Student: The target is an archaeal dinitrogenase iron-molybdenum cofactor biosynthesis protein, with this sequence: MRIGIPVMDKNGYESIIGQHFGRVPYFAIVDMEKKDISFIDNTSEHFGGMGKPPELLRSNDVEIMLCSALGPKAIQLFESYGIEIFVGASGTVRNTMEQWKNGNLREATDANACKEHRH

The starting binder is a nanobody, numbered sequentially along its chain: QVQLVESGGGLVQAGGSLRLSCAASGYTSSILKMGWYRQAPGKERELVAGIFIEVGVPYYADSVKGRFTISRDNAKNTVYLQMNSLKPEDTAVYYCAARLKSNLAVLYWGQGTQVTVSS

How does it sit on the target?

Tutor: Every structure and binding effect here comes from a model's predictions, and none is an experimental finding. In the binder's CDR2, Phe52 rests against target Met1, Ile64, Phe86 and Trp100. Binder Val55 meets target Met1 and Met32, binder Val57 meets target Trp100 and Lys101, and binder Tyr59 lies against target Phe86 and Glu107.

There are charge pairs too. Binder Lys33 in CDR1 forms salt bridges with target Glu84 and Glu107, and binder Arg99 in CDR3 also pairs with that Glu84. The nanobody's framework reaches target Ala113 and Glu116.

Student: What happens in the mutant combining p.Phe52Met and p.Tyr59Gly?

Tutor: The pair is predicted to impair binding. Both CDR2 rings that touch target Phe86 are gone, replaced by a flexible chain and by no side chain at all. The mutant cannot be placed reliably on the target, and the effects of the two edits cannot be separated.

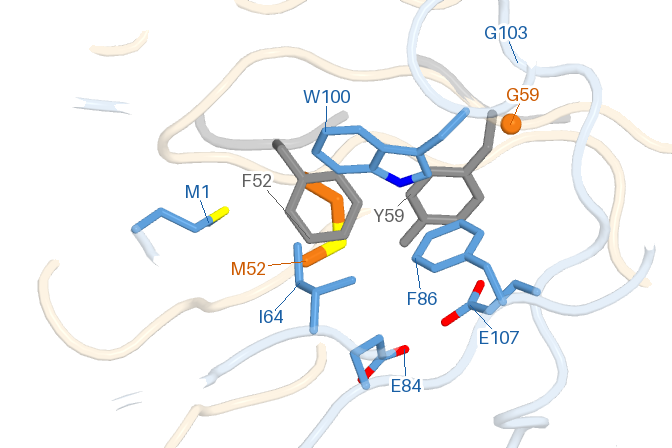
Edits p.Phe52Met and p.Tyr59Gly, with old side chains gray, new ones orange, and target residues including Met1, Phe86 and Glu107 blue. Each close-up shows one of several predicted models, with close polar atoms joined by dashes; the description keeps to bonds found in a majority of the models.

Student: What about p.Tyr59Leu alone?

Tutor: It is predicted to impair binding, and no dependable pose emerges. Leucine is hydrophobic, but probably cannot reproduce the way tyrosine's flat ring fits against target Phe86 and Glu107.

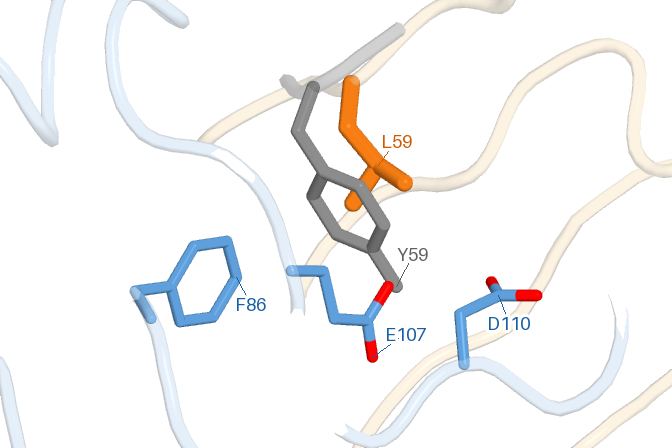
Edit p.Tyr59Leu beside target Phe86, Glu107 and Asp110.

Student: And p.Val55Met, also in CDR2?

Tutor: The prediction is impaired binding. Valine sits compactly against target Met1 and Met32. A longer chain may not fit there, though with the mutant's placement uncertain, that is an inference.

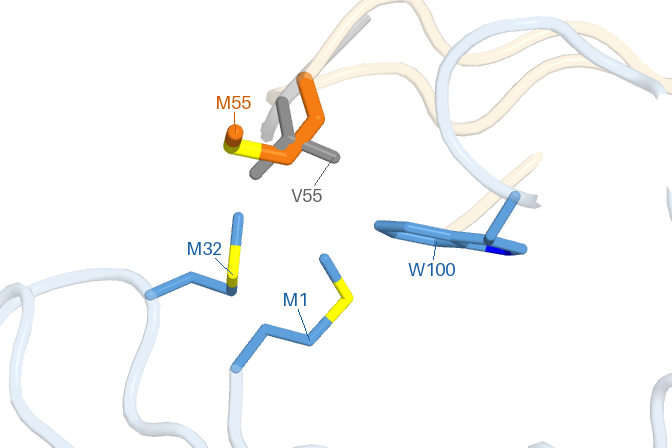
Edit p.Val55Met with target Met1, Met32 and Trp100.

Student: How does p.Tyr59Trp fare?

Tutor: Tryptophan is predicted to impair binding too. There is no trustworthy pose to inspect, but being aromatic is apparently insufficient beside target Phe86 and Glu107. Tyrosine's size or its hydroxyl may matter.

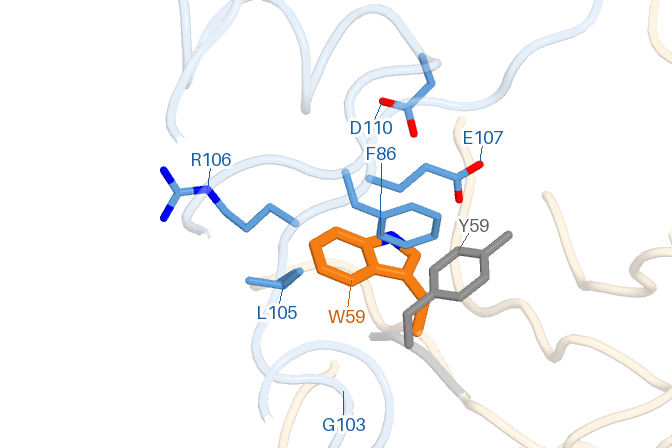
Edit p.Tyr59Trp near target Phe86, Leu105 and Glu107.

Student: What does p.Tyr59Arg do?

Tutor: Again the edit is predicted to impair binding. Arginine could in principle pair with target Glu107, but no settled pose supports that. A positive charge seems a poor exchange for the ring against target Phe86.

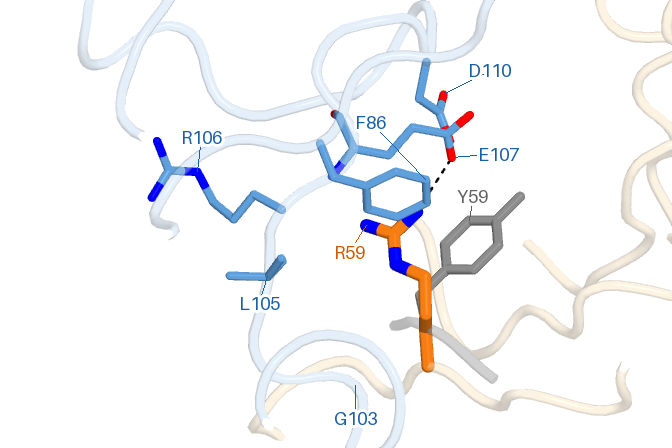
Edit p.Tyr59Arg near target Phe86, Arg106 and Glu107.

Student: Suppose p.Val55Leu comes together with p.Arg99Asp?

Tutor: Together they are predicted to impair binding, leaving the pose unresolved. Aspartate puts a negative charge where the binder's arginine pairs with target Glu84, while leucine enlarges the side chain facing target Met1 and Met32. Either edit, or both, could be responsible.

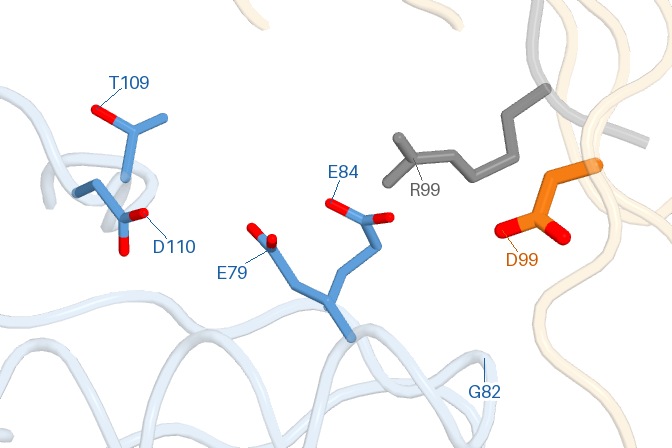
Edit p.Arg99Asp with target Glu79, Glu84 and Asp110.

Student: And p.Arg99Glu by itself?

Tutor: Impaired binding is predicted. The mutant has no reliable placement, but glutamate cannot replace arginine's salt bridge to target Glu84, and the two acids would probably repel each other.

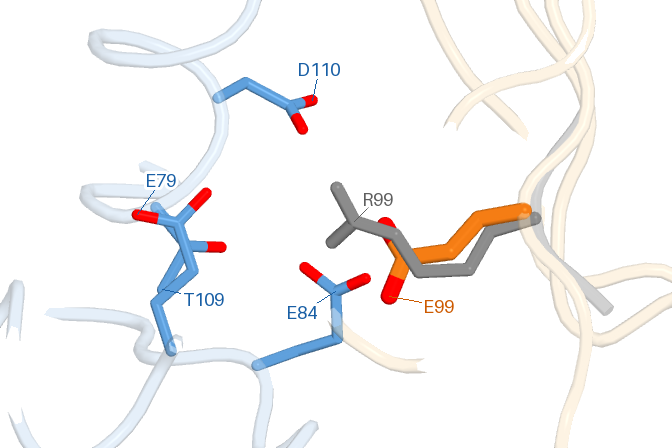
Edit p.Arg99Glu laid onto the earlier design's pose, near target Glu79, Glu84 and Asp110.

Student: In CDR1, what comes of p.Lys33Tyr?

Tutor: It is predicted to impair binding, so the starting sequence remains the best design so far. Lysine bridges to target Glu84 and Glu107, which neutral tyrosine cannot do. Losing that attraction is a plausible cause, although the new contacts are uncertain.

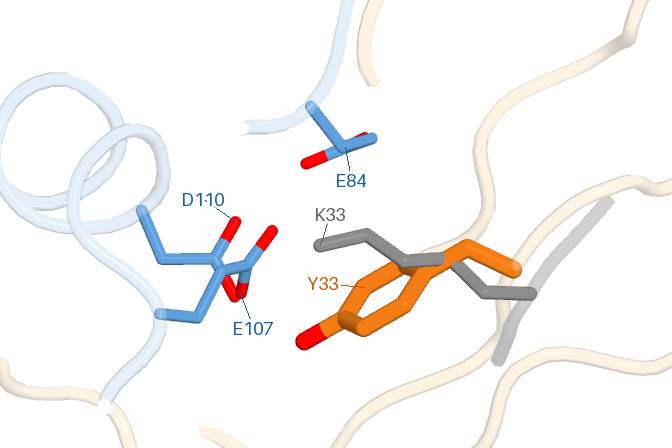
Edit p.Lys33Tyr laid onto the earlier design's pose, near target Glu84, Glu107 and Asp110.

Student: What about its neighbour, with p.Leu32Phe?

Tutor: This edit is predicted to improve binding and is carried forward. Leucine only grazes target Met1 and Glu63, whereas phenylalanine lies against both and reaches target Ile64 and Glu84. The broad ring may cover this surface better in the present setting, since even glutamates offer carbon atoms to pack against.

Elsewhere, binder Lys33 loses its bridge to target Glu107. Binder Tyr37 and Trp109 leave target Ala113, and the tyrosine meets target Cys114 instead.

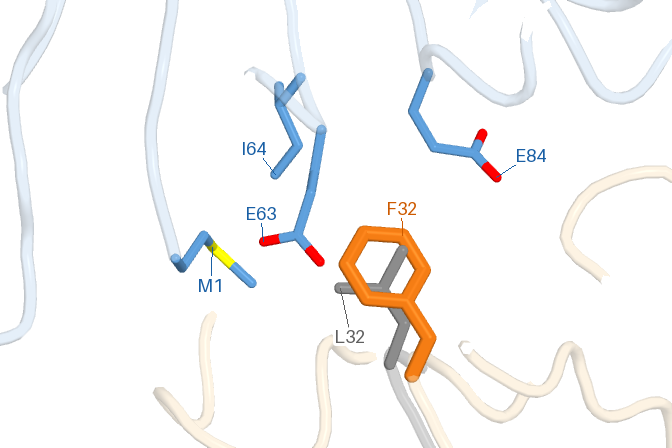
Edit p.Leu32Phe with target Met1, Glu63, Ile64 and Glu84.

Student: On that design, what does p.Phe52Ile do?

Tutor: Binding is predicted to improve, making this the best design so far. Isoleucine keeps the contacts with target Met1 and Phe86 but, in this pose, gives up Ile64 and Trp100. Meanwhile, binder Glu54 settles against target Met1 and hydrogen-bonds to its backbone, and binder Leu47 reaches target Asp110. A smaller hydrophobic side chain may let its neighbours seat better, even while touching less itself.

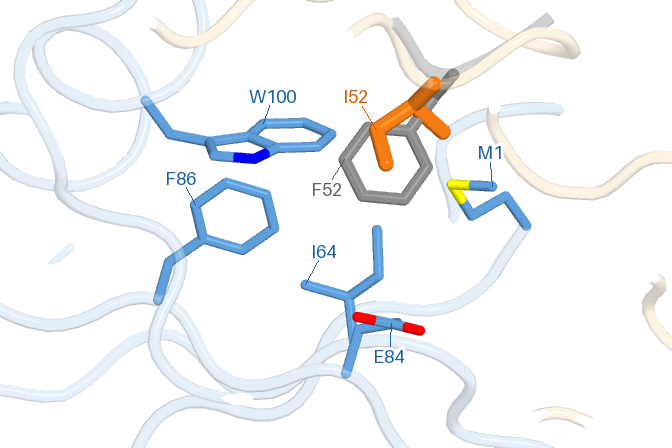
Edit p.Phe52Ile among target Met1, Ile64, Phe86 and Trp100.

Student: How about p.Arg99Lys with p.Leu104Arg, both in CDR3?

Tutor: The combination is predicted to improve binding, and both edits stay. Binder Lys99 preserves the salt bridge to target Glu84. Binder Arg104 keeps leucine's contact with target Gly82, adds a hydrogen bond to that residue's backbone, and forms a salt bridge with target Glu63, though it also approaches the positive target Arg58. The new polar contacts could explain the gain, but neither edit is tested alone.

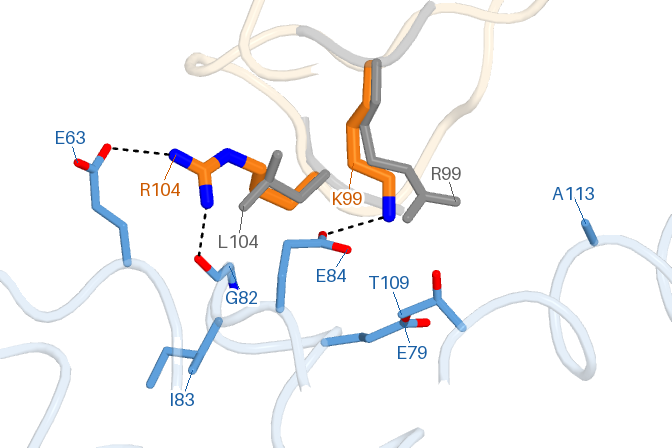
Edits p.Leu104Arg and p.Arg99Lys with target Glu63, Gly82 and Glu84.

Student: Back in CDR2, what follows from p.Pro58Ile?

Tutor: Improved binding is predicted, so isoleucine joins the best design so far. Proline only skims target Trp100, Lys101 and Gly103, and isoleucine only skims that Gly103, so local contacts do not explain it. The pose shifts, however: in the binder's framework, Tyr37 hydrogen-bonds to target Glu107, Leu47 rests against that glutamate, and Arg45 meets target Ala111. Releasing proline's backbone constraint may permit this adjustment.

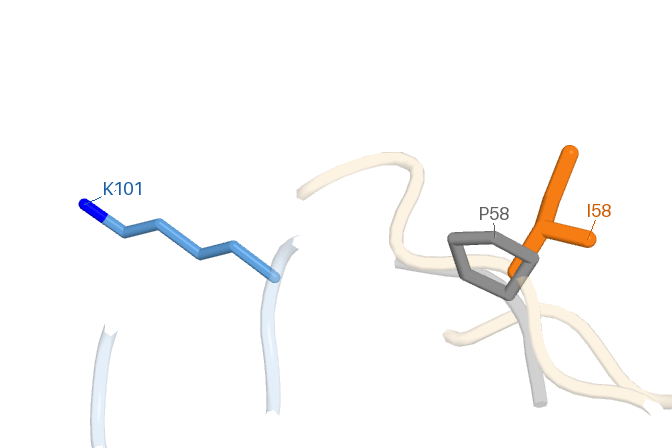
Edit p.Pro58Ile near target Lys101.

Student: What is the effect of p.Glu54Ala?

Tutor: Alanine is predicted to impair binding. It removes a negative charge near target Glu63, but loses the hydrogen bond to the backbone of target Met1 and most contact with that residue. Binder Leu47 loses its packing and Tyr59 its hydrogen bond with target Glu107, and binder Lys101 loses its bridge to target Glu63. These losses seem to outweigh any relief from repulsion.

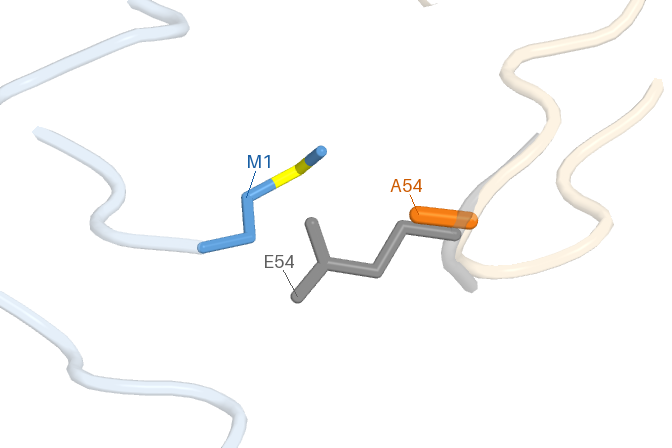
Edit p.Glu54Ala beside target Met1.

Student: And the mutant with p.Phe32Met and p.Tyr59Leu?

Tutor: That one is predicted to impair binding severely, with no credible pose. It removes one ring from the target surface around Met1 and Ile64, and another from target Phe86, along with tyrosine's hydrogen bond to target Glu107. The earlier result for p.Tyr59Leu makes it a suspect, but methionine's share is unknown.

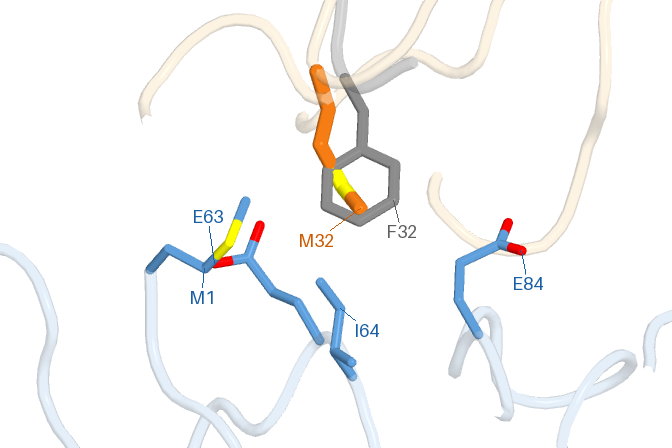
Edit p.Phe32Met with target Met1, Glu63, Ile64 and Glu84.

Student: How does p.Glu54His compare with the best design so far?

Tutor: It is predicted to impair binding. Histidine finds no lasting contact with the target, and added packing between binder Lys99 and target Glu84 does not compensate. As with alanine, the likely cost is losing glutamate's hold on target Met1.

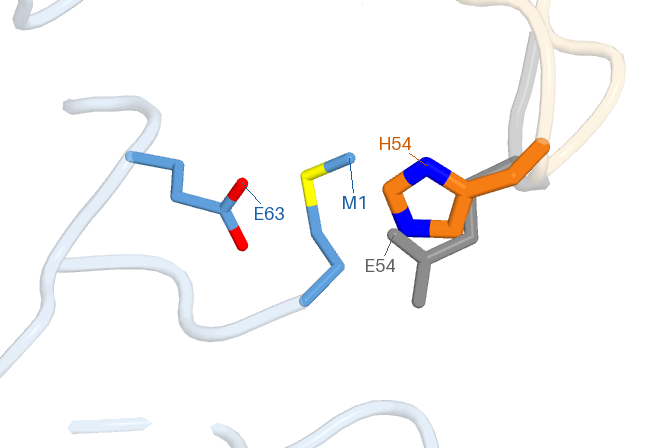
Edit p.Glu54His near target Met1 and Glu63.

Student: What if p.Phe32Leu restores the original residue?

Tutor: Predicted binding is essentially unchanged, and the binder keeps Phe32. Leucine only brushes target Met1, Glu63 and Glu84. Binder Arg104 loses its bridge to target Glu63 but escapes target Arg58, while binder Ala105 gains packing and a backbone-to-backbone hydrogen bond with target Glu79. These CDR3 changes may offset the lost ring, suggesting that an edit's value depends on the design around it.

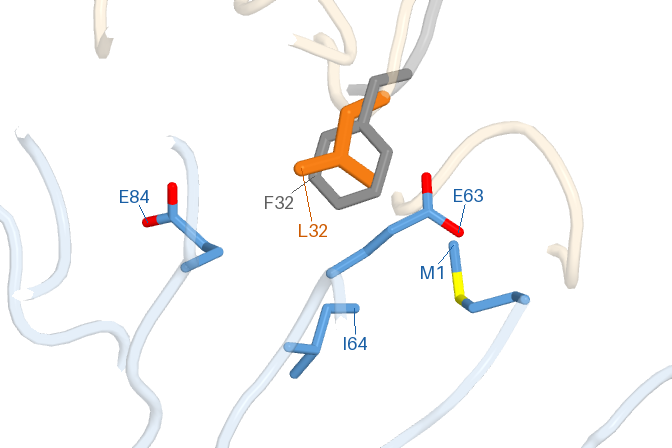
Edit p.Phe32Leu with target Met1, Glu63, Ile64 and Glu84.

Student: What happens with p.Ile52Ser?

Tutor: Serine is predicted to impair binding greatly. In the best design so far, isoleucine nestles against target Met1, Ile64 and Phe86. A small polar side chain probably leaves that hydrophobic patch poorly covered, although the mutant's pose is too uncertain to show it.

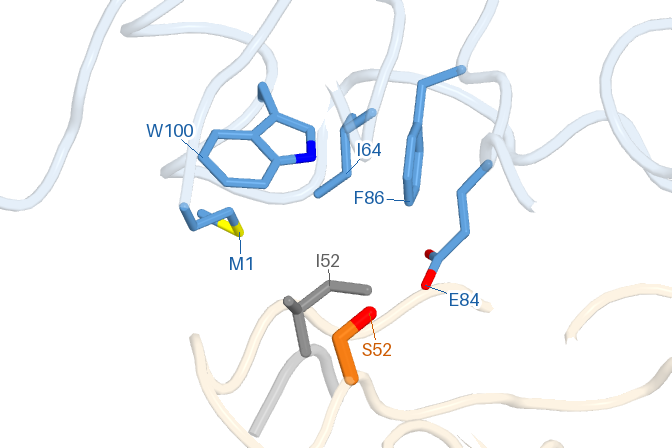
Edit p.Ile52Ser among target Met1, Ile64 and Phe86.

Student: And p.Ile52Asp?

Tutor: A large impairment of binding is predicted here too, again without a reliable pose. Aspartate would bring a charge to the same oily patch, where shedding water is costly, and target Glu84 might repel it. Since neutral serine also fares badly, lost hydrophobic packing is the simplest shared explanation.

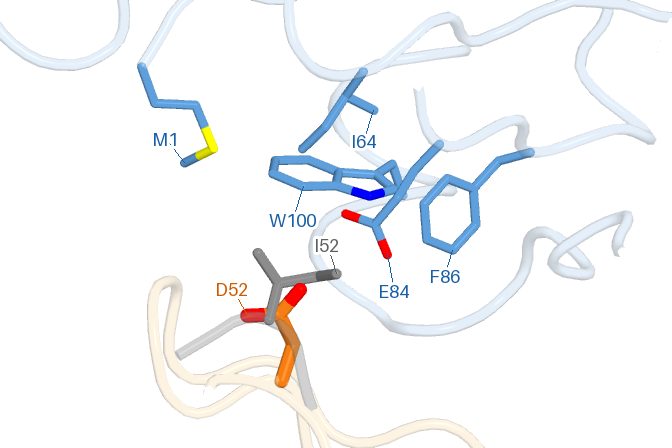
Edit p.Ile52Asp among target Met1, Ile64, Glu84 and Phe86.

Student: What does p.Val55Ile do?

Tutor: It is predicted to impair binding sharply. Valine touches target Met1, Met32 and Trp100, and isoleucine loses the Met32 contact. Binder Ile52 also leaves target Phe86, and binder Glu54 and Tyr59 lose their hydrogen bonds to target Met1 and Glu107, respectively. One extra carbon seems enough to unseat CDR2, consistent with the earlier methionine and leucine mutants here.

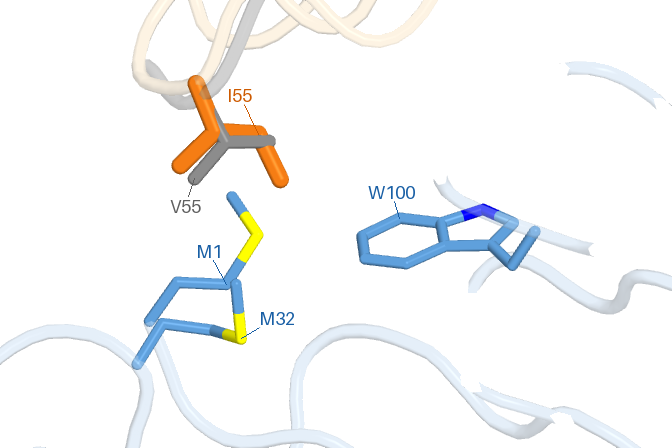
Edit p.Val55Ile with target Met1, Met32 and Trp100.

Student: Which design is best overall?

Tutor: The one carrying p.Leu32Phe, p.Phe52Ile, p.Pro58Ile, p.Arg99Lys and p.Leu104Arg. Together these are predicted to improve binding greatly over the start, with a confidently modelled interface. Its sequence is: QVQLVESGGGLVQAGGSLRLSCAASGYTSSIFKMGWYRQAPGKERELVAGIIIEVGVIYYADSVKGRFTISRDNAKNTVYLQMNSLKPEDTAVYYCAAKLKSNRAVLYWGQGTQVTVSS

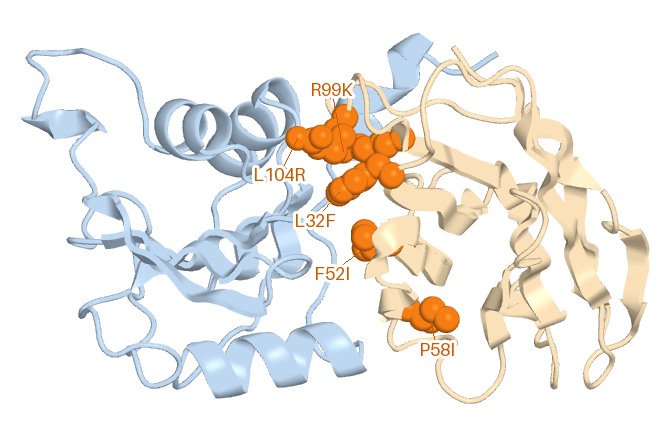
The whole final complex, with the target pale blue, the binder pale orange, and side chains that differ from the start as orange spheres.

Student: So what does this target want from a binder?

Tutor: The predictions favor closely fitted hydrophobic side chains on the target patch formed by Met1, Met32, Ile64, Phe86 and Trp100. In the binder, that means isoleucine at 52 and compact valine at 55. Binder Phe32 extends the packing, though leucine does about as well in the finished design. Binder Tyr59 supplies both a ring for target Phe86 and a hydrogen bond for target Glu107, while binder Glu54 holds the backbone of target Met1.

Around that patch, they favor positive charges at binder positions 33, 99, 101 and 104, facing target Glu63, Glu84 and Glu107, with the most direct evidence at 33 and 99. They also prefer isoleucine to proline at binder position 58, perhaps for how it lets the framework settle.

On the binder, they argue against small polar or acidic residues at 52, larger side chains at 55, an acid at 99, and giving up Lys33, Glu54 or Tyr59.